User: The target is UPF0305 protein mru_2069, from Methanobrevibacter.

Target sequence: MKSSVLLEEIKENIQNYDIDHIKENLKKEDINPISKQVSEFNLKNYDEIMETKISEEDDFEISDEMIYSMKNEIDLFFKGCSPESEDSFKKFIESICLYLSLIAKKPLHPVGMDFKNGNTVHEEIEDGNTVYYCDLKEYFGKQEKDYYTCKFCVCKTV

Starting binder: SPSLKDLKRITLHSLNFGIYLAAQMGLPKEVEEIIELYKDKVEKAKSVKEVKELIENFIEAISGYSPDVGPIIRMMKGFAADV

Predicted structure:
């Protein structure tokens, strides 16, 4: 599938997501700092997705097998959730994950995000290119459970 | 099997992601409160066995609040099965 075709599918899937609800929650004085950081990350990604345009010159092929694999893992992760969560939140998360991993080539977690237990995502410059590393990807990617998306994340391990 | 330090780090990371999921999916505030309680308990744990027991108790504590706790439970069960 062309990256431009996938991007249009992603935009179609998220354009009606209730981002105003996310923004209202961010205004709350008692918002959990972790929820704040991840919500800000997701709003940034939503805005980037909706504003991104792929010219014919910059268009590239993405493996249909990879797209299907990611969608299937996310489907399994949300299996048995409420219809609202499966019809809305799942599609939002799926679309952000597909964009970050397959189009933008960016981590699934924010670089430098403070979880109080150390940040596991950092960046390096290698041969003029940004490269991302994640300390915990080895553990999540080696889980025998089908519920982890770390194997699709662009971060390298040691 | 991971060391106590590694198991704590992985478990706390998963609990932190659980806070994000609870907020985004609109789960009852009690779920986030239980997550914070168990983060404190895991930080204070002194053995792998204790962390494993805390994971099992956490899963039981949140299981009745909504079908939307499912993703959180799935993350935590992976670690309990490995320990």
């Amino acid at each position: 599938m062309k990256s431009s075709v996938l991007l249009e599918e992603i935009k179609e899937n998220i354009q009606n997501y209730d981002i105003d609800h996310i923004k209202e929650n961010l205004k709350k004085e008692d918002i959990n700092p972790i929820s704040k950081q991840v919500s800000e990350f997701n709003l940034k990604n939503y805005d980037e997705i909706m504003e991104t345009k792929i010219s014919e010159e910059d268009d590239f092929e993405i493996s249909d097998e990879m797209i299907y694999s990611m969608k299937n893992e996310i489907d399994l992760f949300f299996k048995g959730c409420s219809p609202e969560s499966e019809d809305s939140f799942k599609k939002f998360i799926e679309s952000i994950c597909l964009y970050l991993s397959l189009i933008a080539k960016k981590p699934l977690h924010p670089v430098g995000m403070d979880f109080k237990n150390g940040n596991t995502v950092h960046e390096e410059i290698e041969d003029g290119n940004t490269v991302y590393y994640c300390d915990l990807k080895e553990y999540f990617g080696k889980q025998e459970k089908d519920y982890y998306t770390c194997k699709f994340c662009v971060c390298k391990t040691v | 099997s991971p060391s106590l330090k590694d198991l704590k780090r992985i478990t706390l990371h998963s609990l932190n992601f659980g806070i994000y999921l609870a907020a985004q999916m609109g789960l009852p505030k009690e779920v986030e409160e239980i997550i914070e309680l168990y983060k404190d308990k895991v930080e204070k744990a002194k053995s792998v066995k204790e962390v494993k027991e805390l994971i099992e108790n956490f899963i039981e504590a949140i299981s009745g609040y909504s079908p939307d706790v499912g993703p959180i439970i799935r993350m935590m069960k992976g670690f309990a099965a490995d320990v």

All structures and binding outcomes discussed here are computed predictions, not measurements.

Do Ile10Met and Asn16Val together make this a weaker binder?

Reply: No, predicted binding is about unchanged, so the starting design remains the baseline. In the binder's first helix, Ile10 rests on target Tyr139, and the longer methionine also reaches target Leu136 and Phe140. Val16 meets target Ile34 and Phe115, as the asparagine does. Binder Pro2 gains contact with target Tyr139, while binder Asp6 loses its hydrogen bond to it.

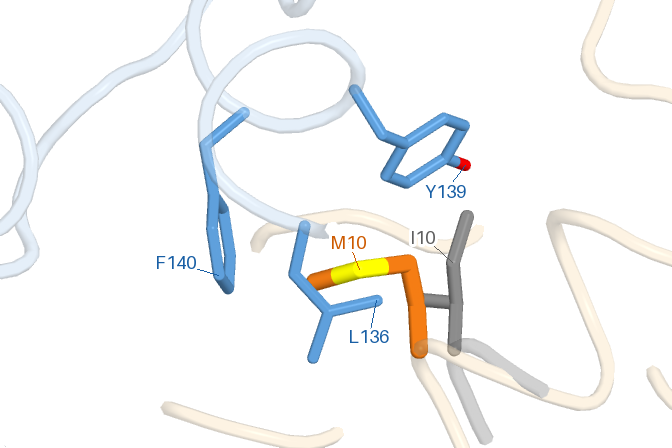
Ile10Met, with the old side chain in gray, the new one in orange, and target Leu136, Tyr139 and Phe140 in blue. The close-ups each come from a single predicted structure, whose polar contacts are dashed; the text follows the consensus of the predictions, so the two can differ.

User: Does Val48Pro disrupt association with the target?

Reply: No, modelled association is essentially unaffected, and the baseline stays. Position 48 is in the binder's third helix, where neither residue makes steady target contact. Binder Pro2, Ile10 and Phe79 pick up contacts, to no evident benefit.

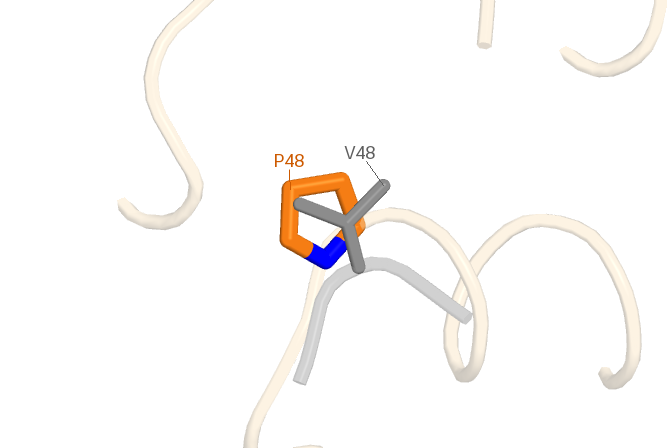
Val48Pro, with no target residue near enough to be drawn.

User: What is your verdict on His13Trp with Gln24Leu: a help, a hindrance, or neither?

Reply: Neither, by prediction, so neither is kept. Binder Trp13 retains histidine's contacts with target Phe115, Leu136 and Phe140 and adds His109 and Asn119. Binder Leu24 still lies against target Phe89 but cannot make glutamine's hydrogen bond to target Ser39. A gain may offset a loss, or both may matter little.

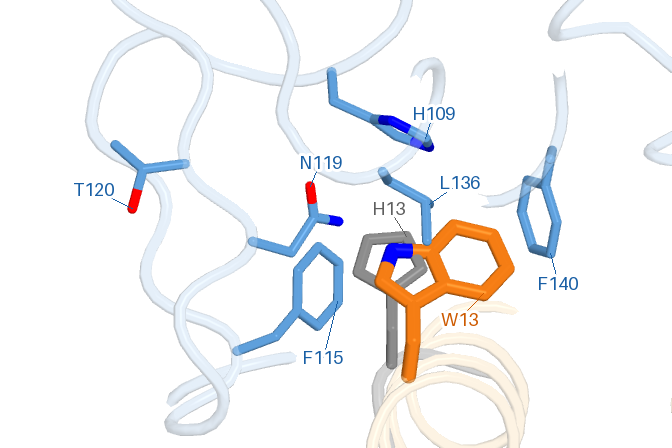
His13Trp among target His109, Phe115, Asn119, Leu136 and Phe140.

User: How do Arg9His and Ile10Phe affect the bound state?

Reply: Its computed stability is about the same, and the baseline stands. Binder Arg9 forms a salt bridge with target Asp135; the shorter histidine gives that up, keeps target Leu136 and touches target Asn117. Binder Phe10 adds target Leu136 to the existing Tyr139 contact. Again, that tyrosine gains binder Pro2 and loses its bond with binder Asp6.

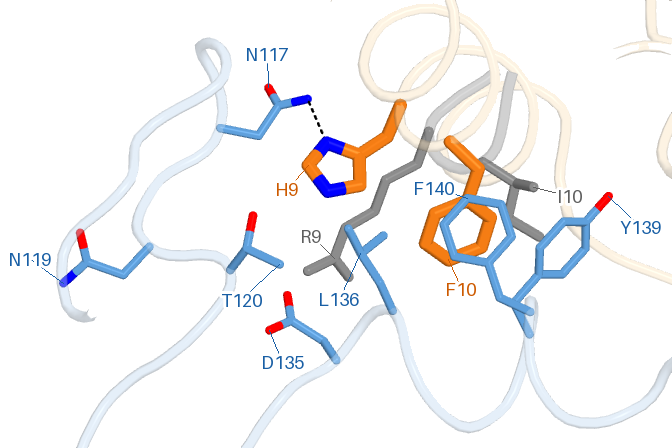
Arg9His and Ile10Phe near target Asn117, Asp135, Leu136 and Tyr139.

User: Does the design with Ala23Asn and Met75Tyr bind more tightly or more loosely than the baseline?

Reply: Neither; it is expected to bind about as well and is not adopted. Binder residue 23 only grazes target Ser35 either way. In the binder's fourth helix, Tyr75 keeps methionine's contact with target Phe77 and adds target Phe140 and Tyr148, with a backbone hydrogen bond to the latter. Meanwhile, binder Leu21 loses target Phe77.

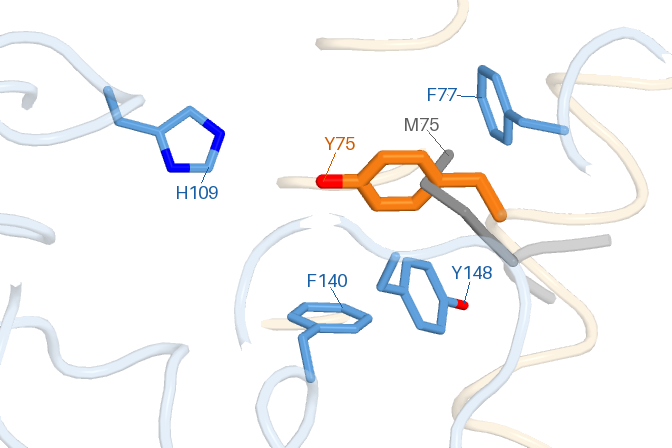
Met75Tyr with target Phe77, His109, Phe140 and Tyr148.

User: Do Leu12Tyr and Asp68Thr make the binder weaker?

Reply: Yes, it is predicted to be weaker, and both are dropped. Binder Asp68 hydrogen-bonds to the side chains of target Ser82 and Ser85 and to the Ser82 backbone, whereas threonine makes no lasting contact. Binder residue 12 shifts from target Asn117 to Lys116, and binder Met25 and Met75 lose target Phe78 and Phe77, respectively. Losing the aspartate's bonds is a plausible cause, though the two mutations are not separated.

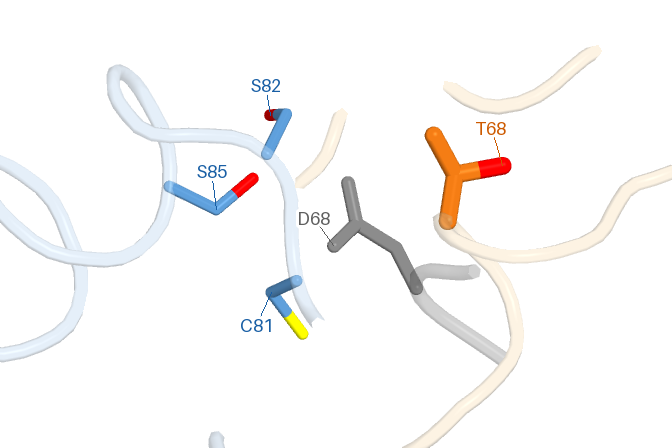
Asp68Thr beside target Cys81, Ser82 and Ser85.

User: Does Phe79Ile disrupt association?

Reply: No, modelled association is promoted, and this becomes the baseline. In the binder's fourth helix, Phe79 lies against target Phe140 and Gln143, while isoleucine only brushes target Tyr139 and Tyr148. The gains are elsewhere: binder Phe17 meets target Phe77, and binder Asp82 contacts and hydrogen-bonds to target Tyr139, which loses its bond with binder Asp6. The smaller, branched side chain may let the surrounding surfaces settle together.

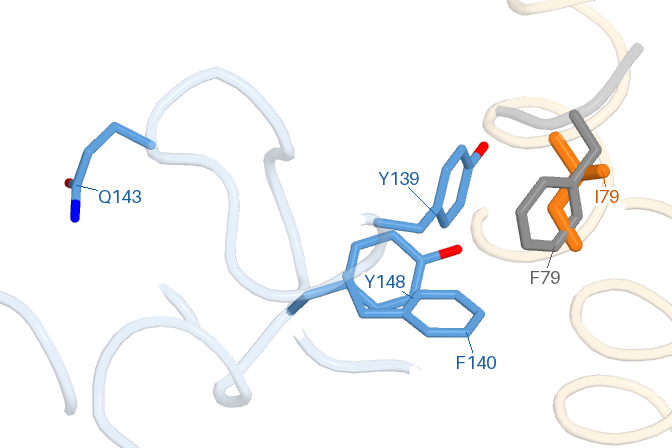
Phe79Ile with target Tyr139, Phe140, Gln143 and Tyr148.

User: Are Leu12Lys and Ala23Asp a help, a hindrance, or neither?

Reply: A help, by prediction, and both join the baseline. Where alanine hardly reaches target Ser35, binder Asp23 sits against it and hydrogen-bonds to target Asn25, whose amide is a natural partner for a carboxylate. Binder Lys12 has less contact with target Asn117 than leucine does. Binder His13 gains target His109, and binder Asn16 loses a bond to the target's Phe115 backbone. The credit belongs to the pair.

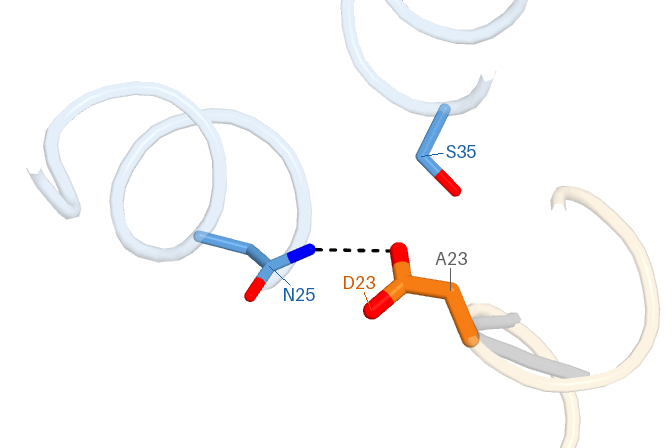
Ala23Asp facing target Asn25 and Ser35.

User: How would you characterise the impact of Asp23Asn on the bound state?

Reply: Its predicted stability is essentially unaltered, so aspartate stays. Asparagine preserves both the bond to target Asn25 and the contact with target Ser35, suggesting that the negative charge is dispensable.

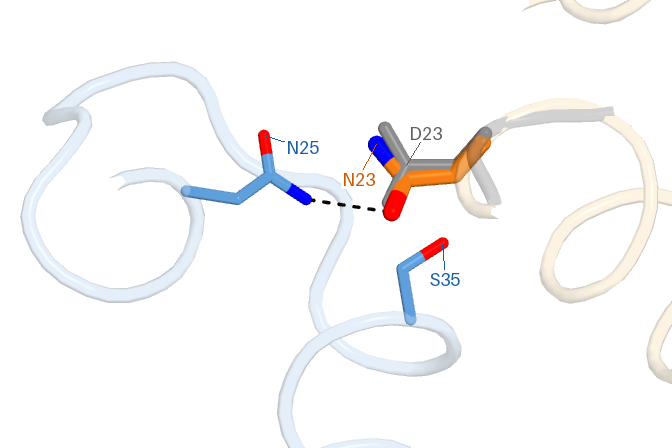
Asp23Asn facing target Asn25 and Ser35.

User: Does the Lys12Ala design bind more tightly or more loosely?

Reply: Neither; computed binding is similar, and lysine stays. Both side chains merely skim target Asn117. The earlier gain therefore probably owes little to lysine itself, although removing leucine could still have contributed.

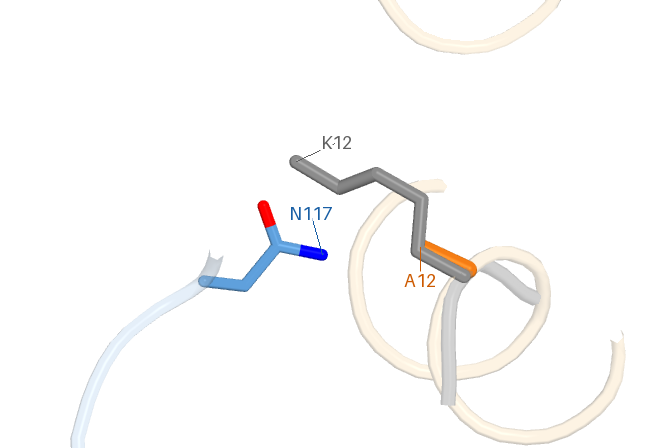
Lys12Ala near target Asn117.

User: Does Ile79Leu make this a weaker binder?

Reply: Yes, weaker in the prediction, so isoleucine is retained. Leucine rests on target Phe140, in place of isoleucine's glancing contacts, and binder Met25, Arg74 and Met75 gain interactions. However, binder His13, Phe17 and Arg74 lose target His109, Phe77 and Tyr147, respectively. Since the two side chains are isomers, shape seems to matter, perhaps through how the neighbouring residues are seated.

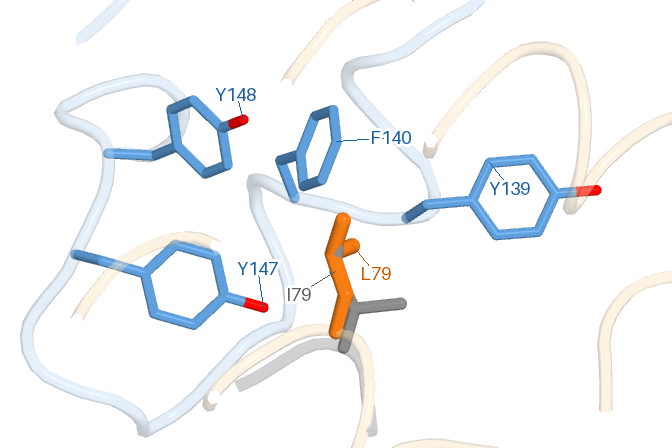
Ile79Leu with target Tyr139, Phe140, Tyr147 and Tyr148.

User: Does Gly70Lys disrupt association?

Reply: No, association is predicted to be promoted, and the mutation enters the baseline. Glycine, in the binder's fourth helix, has no stable target contact. Lysine lies against Gly80 in a target loop and hydrogen-bonds to its backbone, while binder Arg74 gains contact with target Lys79. Loops often expose carbonyls that suit a long hydrogen-bond donor, and replacing glycine may also steady the helix.

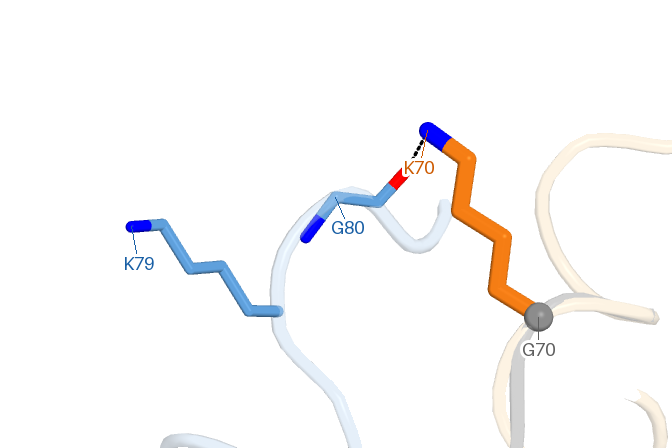
Gly70Lys beside target Lys79 and Gly80.

User: Is Asp68Ser a help, a hindrance, or neither?

Reply: Neither, really, in the model, and aspartate stays. Serine gives up the bonds to the side chains of target Ser82 and Ser85 but keeps the one to the Ser82 backbone. It also touches target Cys81 and bonds to target Glu86, which may compensate.

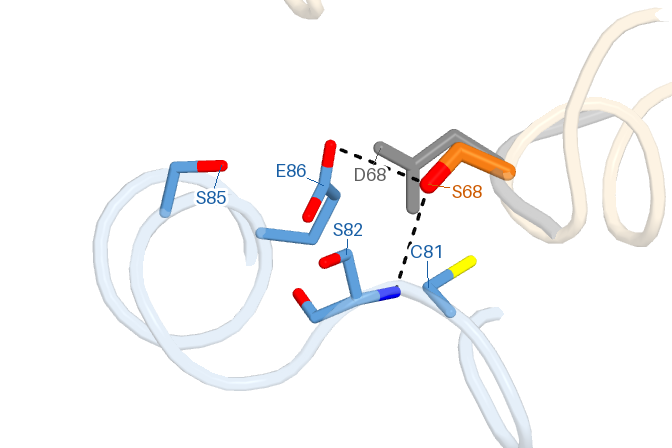
Asp68Ser with target Cys81, Ser82, Ser85 and Glu86.

User: What do Asp23Asn and Lys77Arg together do to the bound state?

Reply: They leave its modelled stability much the same and are not carried forward. This time binder Asn23 touches target Ser35 without bonding to target Asn25, which casts doubt on that bond's importance. Binder residue 77 has no persistent target contact as either lysine or arginine.

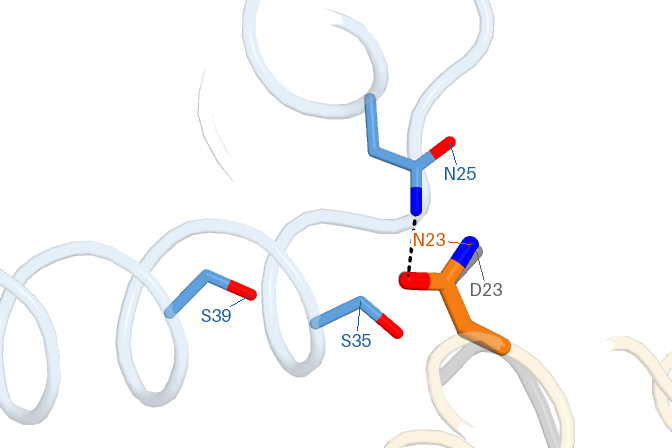
Asp23Asn with target Asn25, Ser35 and Ser39.

User: Does Ile10Val give tighter or looser binding than the baseline?

Reply: Neither; expected binding is about equal, and isoleucine stays. Both residues lie against target Tyr139 and Phe140, so a smaller hydrophobic side chain appears sufficient for this aromatic patch.

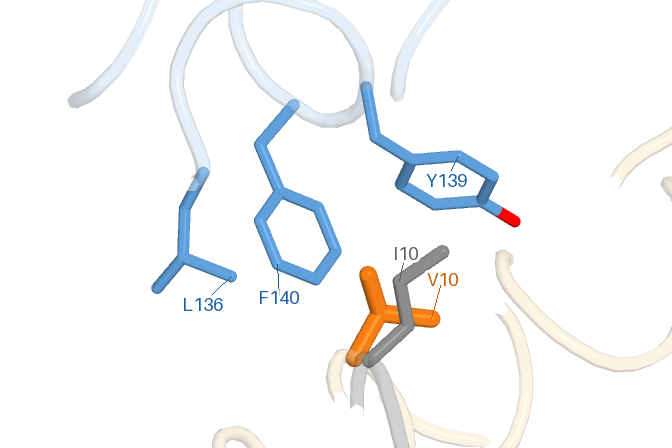
Ile10Val near target Leu136, Tyr139 and Phe140.

User: Does Met25Tyr weaken the binder?

Reply: Yes, predicted binding is weaker, so methionine stays. In the binder's first helix, Met25 nestles against target Phe78 and Phe89. Tyrosine keeps both and adds target Ser85, so the contacts alone do not explain the decline. A rigid ring may fit here less comfortably than a flexible chain.

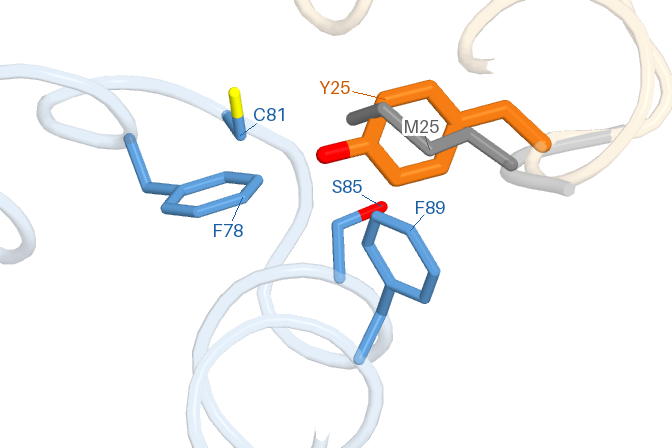
Met25Tyr among target Phe78, Cys81, Ser85 and Phe89.

User: Do Met25Trp and Ile79Leu disrupt association?

Reply: Yes, modelled association is severely disrupted, and the baseline stands. Binder Trp25 keeps target Phe78 and Phe89 and adds a hydrogen bond to target Ser85. Binder Leu79 leans on target Tyr139, which isoleucine only brushes, and binder Asp23 loses its bond to target Asn25. Ile79Leu is already unfavourable alone in an earlier design; the larger drop here suggests that the bulky ring adds a cost.

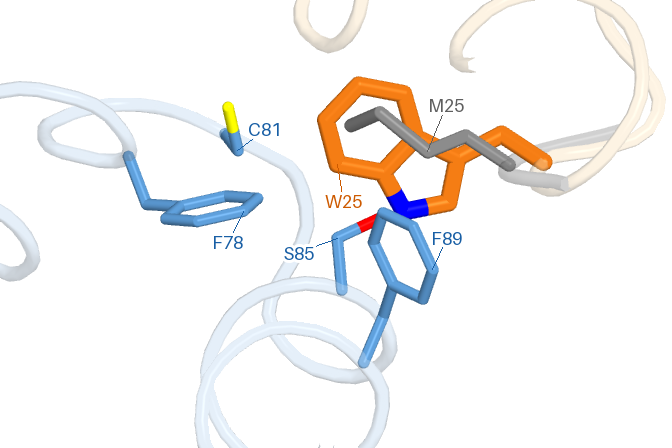
Met25Trp among target Phe78, Cys81, Ser85 and Phe89.

User: Which design is best overall, and what does this target want from a binder?

Reply: The best carries Leu12Lys, Ala23Asp, Gly70Lys and Phe79Ile. It is predicted to bind far better than the start, with a confidently modelled interface.

Its sequence: SPSLKDLKRITKHSLNFGIYLADQMGLPKEVEEIIELYKDKVEKAKSVKEVKELIENFIEAISGYSPDVKPIIRMMKGIAADV

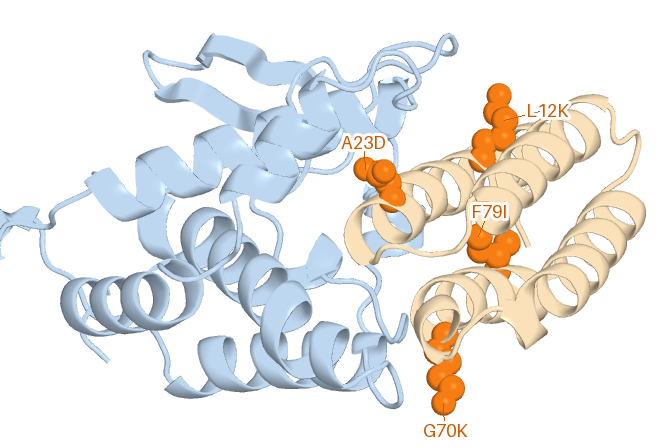
The whole final complex, with the target in pale blue, the binder in pale orange, and side chains that differ from the start as orange spheres.

The predictions favor a binder whose first and fourth helices cover the target's aromatic residues with largely hydrophobic side chains. Binder Phe17, Tyr20, Leu21, Met25, Pro71 and Met75 share the patch formed by target Phe77, Phe78 and Phe89. Binder Ile10 and His13 cover the region around target Tyr139 and Phe140. Several of these positions are never varied, so their roles rest on contacts alone.

Around those patches, the predictions favor hydrogen-bonding partners. The target's stretch from Lys79 to Ser82 is met by binder Lys70, Arg74 and either aspartate or serine at position 68. Aspartate and asparagine serve about equally at binder position 23, and binder Asp82 bonds to target Tyr139 and forms a salt bridge with target Lys145.

They also favor fit over bulk: flexible methionine at binder position 25, and isoleucine rather than phenylalanine or leucine at 79. They argue against large rings at 25 and, less certainly, against leaving position 68 without hydrogen bonds. Designs with larger side chains at binder positions 10, 13 or 75 touch more of the target with no predicted gain in binding.